The target was a bacterial type II toxin-antitoxin system RelE/ParE family toxin.

Target sequence: MAYRVVVLPSAEADLEKLDAEIRRRVLRRLSWLGDNAAQVVHHQLANMPEDLAGLCRYRVGDYRIVYWIQHQLETMKVYRIQHRSEVYRRL

Starting antibody Fv, numbered sequentially along each chain: VH: EVQLVESGAEVKKPGSSVKVSCKASGGTFEDYGYSWVRQAPGQGLEWMGGIFAFDGKTNYAQKFQGRVTITADRSTSTVYMELSGLRSEDTAVYYCARALGYSLFKNIGLWGRGTLVTVSS VL: QSVLTQPPSASGTPGQRVTISCSGSSSNIGAGYVYWYQQLPGTAPKLLIYRDNQRPSGVPDRFSGSKSGTSASLAISGLRSEDEADYYCATDGNRGNGLVFGGGTKLTVL

This is the structural model for those sequences.
């Protein structure tokens, strides 16, 4: 069952800044996650502020896709694409 | 500036197929999704399907499933749409379109000029 | 039949404000973003509004979009004769993929 993949403005900006090869790898993973979202175990981040509650992450090499999964709407909302060294520096 | 240019108008007989091309220029072809939308004379817009250029993954509207094939050629920055089993009601202007940003093929930001396909006996 | 319902026509005089409605459901407009397209006679459609209420560069601010629940609206203030066109709403919120268009609204400027 394929989920709708919605790339939020923050993630669009992140994608634009990536090297083209890395961006394509992330986009391929996003496409795969959308196709498999019902079966994949989504790893929820712990201890997030209330406005970021429910965020999950998925690894693509040294980068992390940070997203919400909305099973009832069959939707994946992509919040950030960040290098692993940057994802939680401000937590 | 990104531009989308569809191939020229065609006249086809019922039962045949048509293959329309769309050349994309400007920007990075492989980073985007592309869609085909048609409009019969005097009618509204109808989304037919789309493709992601970076991996060739397609998605088709249920109405066209089994009749439409969308492909992409990364070496020429060209998207193709082939519609088979043509009928007179397939007479329409066919538009190539590109997604706004990296949201797969869920939206449309840029439109080509369209090309007329006429199906008549 | 279109999944998104628009009035088939609308009209106004120069300088007036006109609104065009777009009605859907919780599974489409309620779940996704709304887009508006302008199609001038004899031309390809053009994006006016994306993500419910955002204007791309080059679109005047007299065009505005809004969404409430399962409905959306395009407002055109300071109506001009060149605004005479067909207007389509669309959404990426429909199950089964892609973009779903409304039936279109023909705007006449009197």
């Amino acid at each position: 069952m394929a989920y709708r993949v919605v790339v939020l403005p923050s993630a669009e900006a992140d994608l634009e800044k990536l090297d083209a090869e890395i961006r394509r790898r992330v986009l391929r993973r996003l496409s795969w996650l959308g196709d498999n979202a019902a079966q994949v175990v989504h790893h929820q981040l712990a201890n997030m502020p209330e406005d970021l509650a429910g965020l999950c992450r998925y690894r693509v090499g040294d980068y992390r896709i940070v997203y919400w999964i909305q099973h009832q709407l069959e939707t994946m909302k992509v919040y950030r694409i960040q290098h692993r060294s940057e994802v939680y520096r401000r937590l | 500036e990104v531009q989308l240019v569809e191939s020229g108008a065609e006249v086809k007989k019922p039962g045949s197929s048509v293959k329309v091309s769309c050349k994309a220029s400007g920007g990075t072809f492989e980073d985007y999704g592309y869609s085909w939308v048609r409009q019969a004379p005097g009618q509204g817009l109808e989304w037919m399907g789309g493709i992601f250029a970076f991996d060739g993954k397609t998605n088709y509207a249920q109405k066209f499933q089994g009749r439409v094939t969308i492909t992409a050629d990364r070496s020429t920055s060209t998207v193709y749409m082939e519609l088979s089993g043509l009928r007179s009601e397939d007479t329409a202007v066919y538009y190539c379109a590109r997604a706004l940003g990296y949201s797969l093929f869920k939206n449309i930001g840029l439109w080509g000029r369209g090309t007329l396909v006429t199906v008549s006996s | 039949q279109s999944v998104l319902t628009q009035p088939p026509s609308a009209s106004g005089t120069p300088g007036q404000r006109v609104t065009i409605s777009c009605s859907g459901s919780s599974s489409n407009i309620g779940a996704g973003y709304v887009y508006w397209y302008q199609q001038l006679p004899g031309t390809a459609p053009k994006l006016l509004i994306y993500r419910d209420n955002q204007r791309p560069s080059g679109v005047p601010d007299r065009f505005s979009g809004s969404k409430s629940g399962t409905s959306a609206s395009l407002a055109i203030s300071g109506l001009r004769s060149e605004d005479e066109a067909d207007y389509y709403c669309a959404t990426d919120g429909n199950r089964g993929n892609g973009l779903v268009f409304g039936g279109g609204t023909k705007l006449t400027v009197l």

None of these binders was made or assayed; their structures and binding effects are all predictions.

The first design combined heavy-chain Asp55Ser and Ala99Pro, and computed binding went up. In CDR-H2, Asp55 had only grazed target Arg28 and Ser31, whereas serine settled against Arg28. Position 99, in CDR-H3, made no lasting contact either way, though proline may have stiffened the loop. Elsewhere, heavy-chain Phe52 met target Ser31, and hydrogen bonds formed from heavy-chain Ser103 to target Glu12 and from light-chain Ser27 to target Arg4, while heavy-chain Lys57 lost its bond to Ser31. Neither mutation could be credited alone, and both entered the baseline.

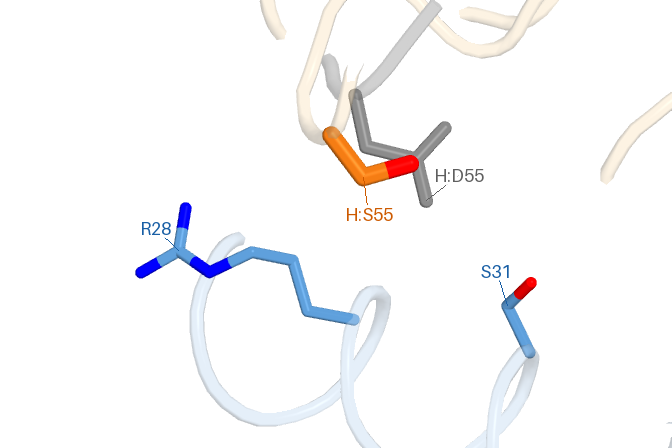
Heavy-chain Asp55Ser beside target Arg28 and Ser31, with the old side chain gray, the new one orange and the target residues blue. Each close-up shows one of several predicted models, with close polar atoms joined by dashes; the text follows the consensus of the predictions, so the two can differ.

Heavy-chain Phe54Tyr with Ser55Asn ranked far lower than that baseline. Phe54 had lain against target Arg24, Leu27 and Arg28, with a backbone hydrogen bond to Arg28, but the variant could not be placed reliably. A hydroxyl may have been unwelcome among the leucine and the aliphatic arginine stems, although the asparagine could also have been responsible.

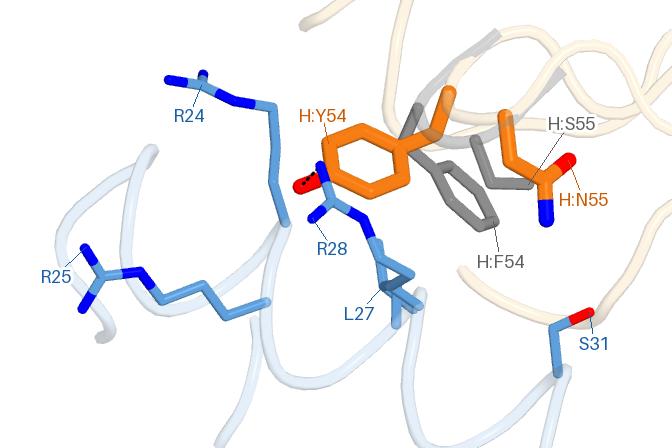
Heavy-chain Phe54Tyr and Ser55Asn with target Arg24, Arg25, Leu27, Arg28 and Ser31.

Heavy-chain Phe52Tyr and Phe105Leu were strongly favored by the calculation. Tyr52 rested on target Ser31 as phenylalanine had, and position 105 in CDR-H3 had no steady partner on the target before or after. Light-chain Arg95 even lost its salt bridge to target Glu74 and its contact with Met1, so the contacts did not explain the gain. The pair was carried forward in the new baseline.

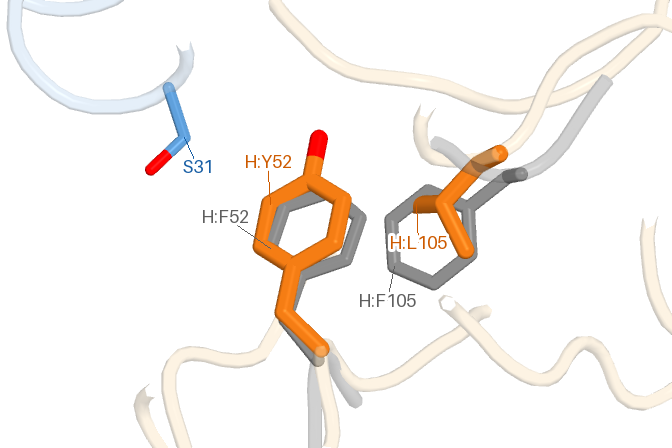
Heavy-chain Phe52Tyr and Phe105Leu, shown with target Ser31.

With heavy-chain Tyr52Leu and Gly101Phe, computed binding fell sharply. Leucine scarcely reached target Ser31, where the ring had rested. Phe101 pressed on target Glu12, which glycine had only brushed, and heavy-chain Tyr102 lost its backbone hydrogen bond to that glutamate, suggesting a crowded CDR-H3. A new salt bridge between light-chain Asp92 and target Arg4 did not compensate.

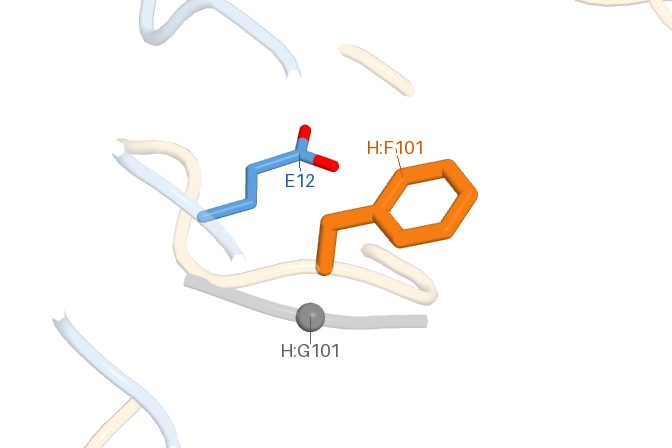
Heavy-chain Gly101Phe next to target Glu12.

The design carrying heavy-chain Tyr52Arg and Ser55Leu was expected to be a much weaker binder. Arg52 hydrogen-bonded to target Ser31 and formed a salt bridge with Asp35, and Leu55 stayed against target Arg28. However, heavy-chain Phe54 came off target Arg24, and the hydrogen bonds from heavy-chain Ser103 and light-chain Ser27 disappeared. The new charge pair was perhaps poor payment for these losses and the missing ring.

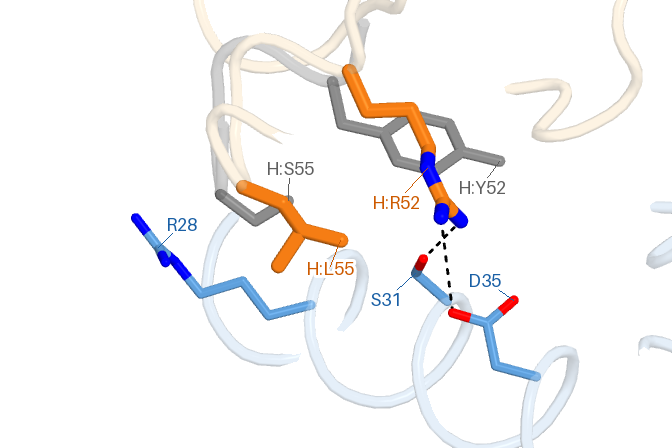
Heavy-chain Tyr52Arg and Ser55Leu with target Arg28, Ser31 and Asp35.

Pairing heavy-chain Phe54Leu with light-chain Arg95Lys was predicted to destabilize the complex greatly, and no dependable binding mode emerged. Arg95 in CDR-L3 had been peripheral in the baseline, and lysine preserved its charge. Suspicion therefore fell on position 54, where leucine might not have covered the target helix as a flat ring did.

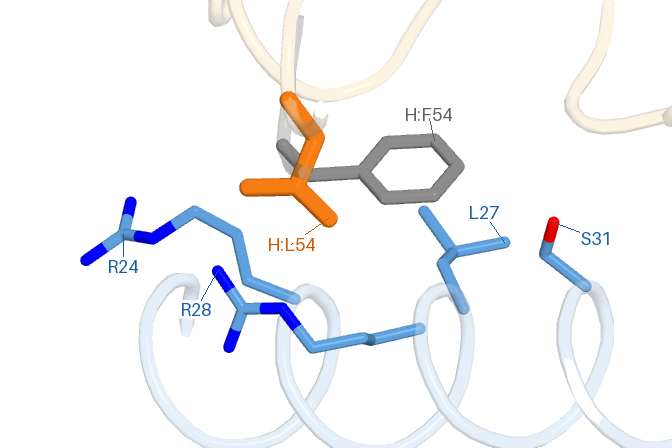
Heavy-chain Phe54Leu among target Arg24, Leu27, Arg28 and Ser31.

Heavy-chain Gly101Ser and Leu104Gly, both in CDR-H3, were heavily disfavored. Leu104 had sat against target Val5 and Ser31, while Gly101 lay close to target Glu12. The variant's position was too uncertain for reading contacts, but removing the leucine plausibly cost hydrophobic burial and loosened the loop.

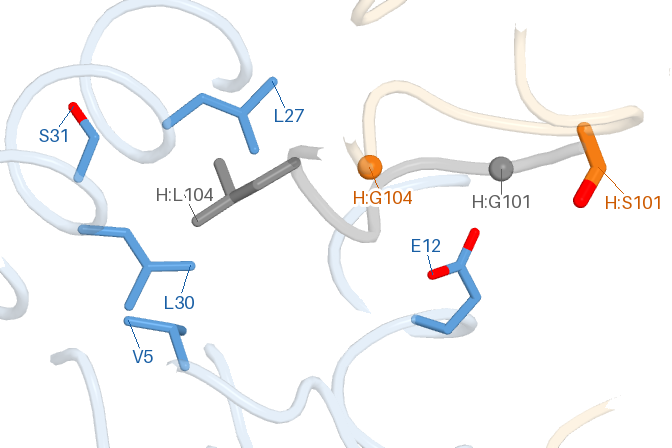
Heavy-chain Leu104Gly and Gly101Ser, laid onto the baseline pose, with target Val5, Glu12, Leu27, Leu30 and Ser31.

Heavy-chain Tyr52Phe together with Gly101Val ranked far below the baseline and gave no trustworthy arrangement on the target. Phenylalanine at 52 had already rested on target Ser31 in an earlier baseline, making valine the likelier cause. Its branched side chain may not have fitted beside target Glu12, though losing the tyrosine hydroxyl could have contributed.

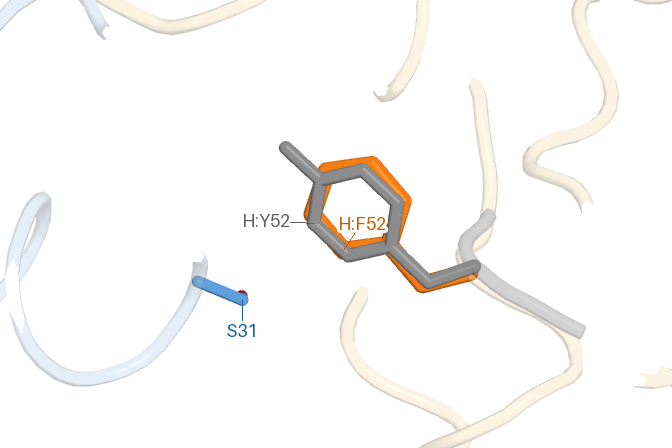
Heavy-chain Tyr52Phe beside target Ser31.

Computed binding dropped steeply with heavy-chain Phe54His and Tyr102Ile. Tyr102 had spanned target Glu12, Leu15, Glu16, Arg23 and Leu27, sharing that leucine with Phe54. The variant had no well-defined pose. Making one ring smaller and more polar while removing the other probably left this helical surface poorly covered.

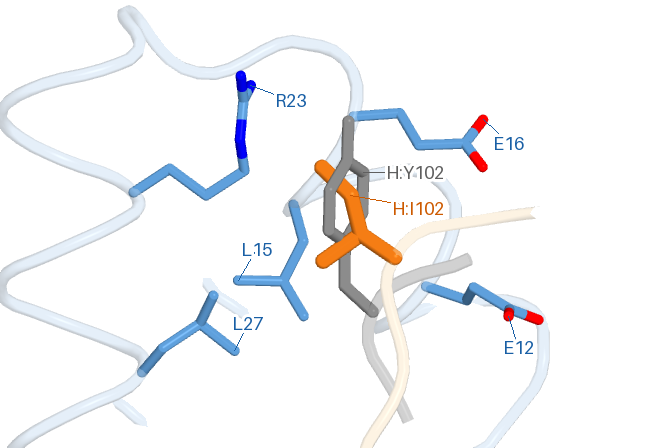
Heavy-chain Tyr102Ile with target Glu12, Leu15, Glu16, Arg23 and Leu27.

The calculation strongly disfavored heavy-chain Ser103Arg combined with light-chain Ser27Lys. Ser103 had hydrogen-bonded to target Glu12, and Ser27 in CDR-L1 had made a backbone hydrogen bond with target Arg4; the new contacts could not be established. Arginine may have been too long for the first site despite its complementary charge, and lysine may have been repelled at the second.

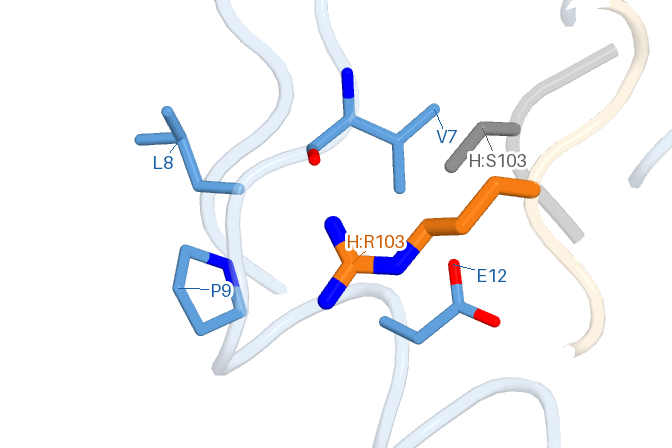
Heavy-chain Ser103Arg, superimposed on the baseline pose, with target Val7, Leu8, Pro9 and Glu12.

Heavy-chain Tyr102Leu and light-chain Tyr33Gln gave what was expected to be a far weaker binder. Leu102 kept the backbone hydrogen bond to target Glu12 but no longer packed against that residue or Leu27. Gln33 held on to target Val6 and lost Leu8, and heavy-chain Ser103 lost its hydrogen bond. Both mutations gave up contact with a target leucine, so reduced hydrophobic burial was a reasonable explanation.

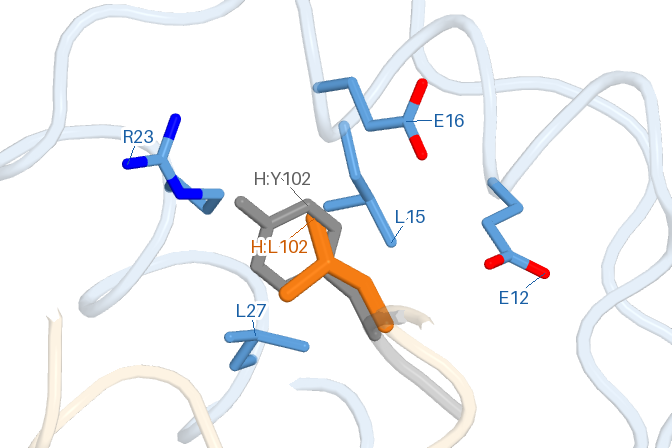
Heavy-chain Tyr102Leu amid target Glu12, Leu15, Glu16, Arg23 and Leu27.

In CDR-L3, light-chain Gly93Asp and Asn94Asp ranked much lower. Gly93 had formed a backbone hydrogen bond with target Arg4, which Asn94 touched only lightly, and the variant could not be located with confidence. Acids near an arginine can be favorable, but the loop may have needed glycine's backbone freedom, or suffered repulsion with the adjacent light-chain Asp92.

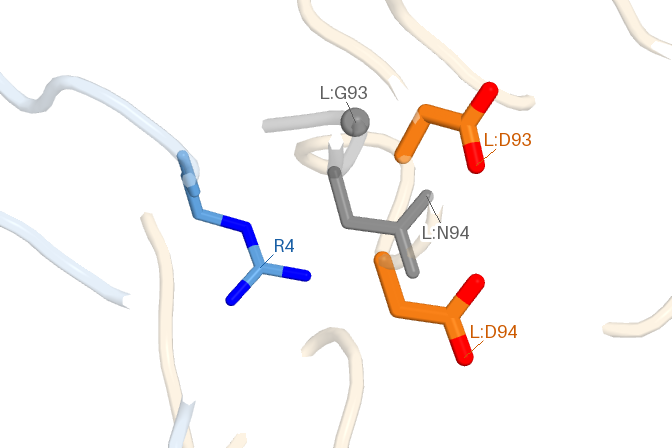
Light-chain Gly93Asp and Asn94Asp, overlaid on the baseline pose, near target Arg4.

Computed binding went down with heavy-chain Tyr102Phe and light-chain Gly32Pro. Phe102 retained the backbone hydrogen bond and most of tyrosine's contacts, losing only the packing against target Glu12. Pro32 leaned on target Arg4, which glycine had just skirted. Keeping the ring may have limited the damage, which could have come from the missing hydroxyl or from proline constraining CDR-L1.

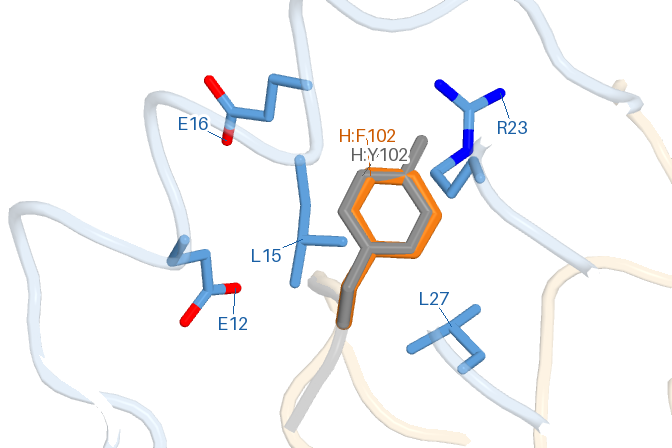
Heavy-chain Tyr102Phe with target Glu12, Leu15, Glu16, Arg23 and Leu27.

Heavy-chain Ser55Val and Tyr102Trp were predicted to destabilize the complex severely. The antibody adopted a different pose, with Val55 against target Ser31 instead of Arg28. Trp102 still reached target Leu15, Glu16, Arg23 and Leu27, but the backbone hydrogen bond to Glu12 was gone. The larger indole may not have fitted the original arrangement.

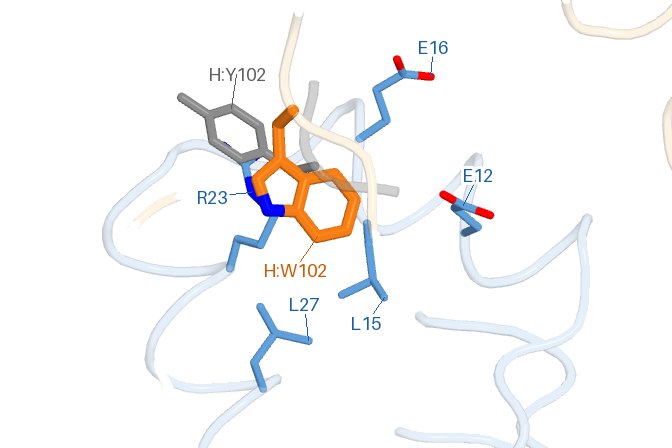
Heavy-chain Tyr102Trp, with the old binder laid onto the new pose, beside target Glu12, Leu15, Glu16, Arg23 and Leu27.

A design with heavy-chain Tyr52Ser and light-chain Asp92Phe was strongly disfavored, and its placement was unresolved. Asp92 had nestled against target Arg4 and made a backbone hydrogen bond with it, so phenylalanine put uncharged bulk at a polar site. Serine, meanwhile, was probably too small to replace the ring on target Ser31.

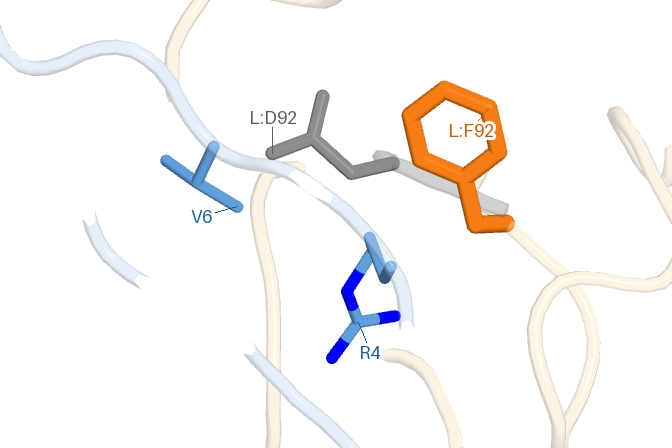
Light-chain Asp92Phe with target Arg4 and Val6.

Heavy-chain Asp31Glu plus Tyr102Arg sent computed binding far down, leaving no credible pose. Asp31 in CDR-H1 had formed a salt bridge with target Arg23, which glutamate could in principle have preserved. Arginine at 102 was the more drastic mutation, removing the ring and potentially placing a positive charge beside that same target arginine.

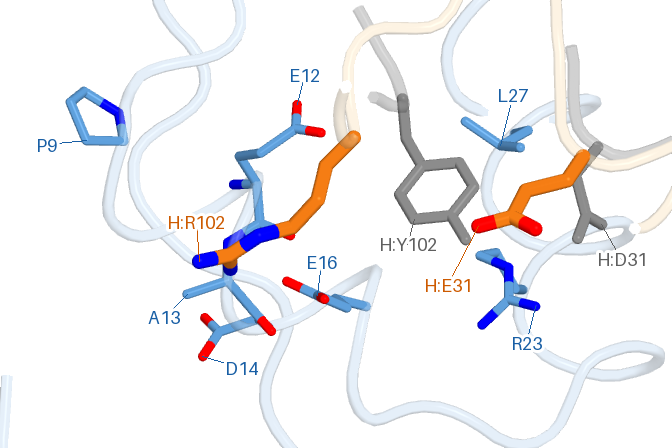
Heavy-chain Tyr102Arg and Asp31Glu, laid onto the baseline pose, with target Pro9, Glu12, Ala13, Asp14, Glu16, Arg23 and Leu27.

Heavy-chain Tyr102Leu with light-chain Ser27Asp ranked far lower. The pose shifted, Leu102 kept only its backbone hydrogen bond to target Glu12, and Asp27 lost the hold that serine had on target Arg4. Heavy-chain Tyr52, Phe54 and Ser103 also gave up contacts, suggesting that the disturbance spread across the interface.

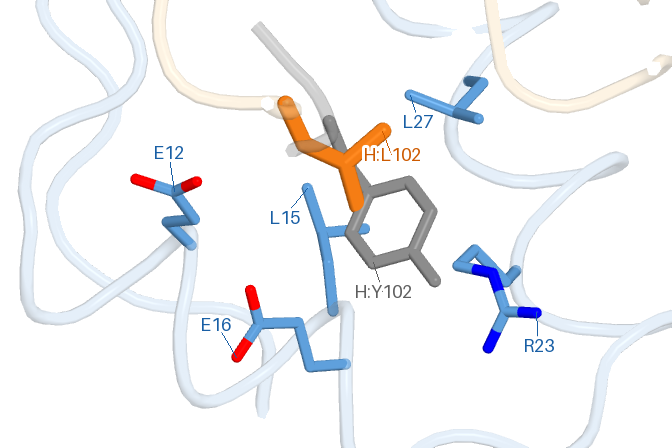
Heavy-chain Tyr102Leu, shown with target Glu12, Leu15, Glu16, Arg23 and Leu27.

The best design overall was therefore the third, carrying heavy-chain Phe52Tyr, Asp55Ser, Ala99Pro and Phe105Leu. It was expected to be a much stronger binder than the starting antibody, and its interface was modelled with confidence.

Final sequence: VH: EVQLVESGAEVKKPGSSVKVSCKASGGTFEDYGYSWVRQAPGQGLEWMGGIYAFSGKTNYAQKFQGRVTITADRSTSTVYMELSGLRSEDTAVYYCARPLGYSLLKNIGLWGRGTLVTVSS VL: QSVLTQPPSASGTPGQRVTISCSGSSSNIGAGYVYWYQQLPGTAPKLLIYRDNQRPSGVPDRFSGSKSGTSASLAISGLRSEDEADYYCATDGNRGNGLVFGGGTKLTVL

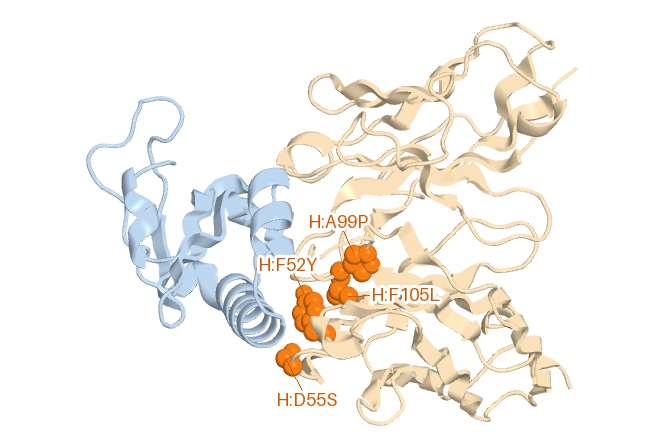
The whole final complex, with the target pale blue, the binder pale orange and the side chains that differ from the start as orange spheres.

Taken together, the predictions favored aromatic coverage of the target's helices, although the paired mutations left each individual preference an inference. On the heavy chain, that meant Tyr102 across target Glu12, Leu15, Glu16, Arg23 and Leu27, Phe54 on target Arg24, Leu27 and Arg28, and Tyr52 on target Ser31. Small heavy-chain neighbors suited these rings, namely Ser55, Gly101 and the hydrogen-bonding Ser103, with hydrophobic Leu104 reaching target Val5. Heavy-chain Pro99 and Leu105 accompanied the gains without steady target contacts, while Glu30, Asp31 and Lys57 supplied salt bridges to target Arg24, Arg23 and Asp35, respectively.

On the light chain, the favored arrangement put the Tyr33 ring on target Val6 and Leu8 and held target Arg4 through backbone hydrogen bonds with light-chain Ser27, Asp92 and Gly93. The calculation disfavored designs that replaced the final interface's rings, enlarged the small residues beside them, or added a charge at those sites, even when an opposite charge lay nearby on the target.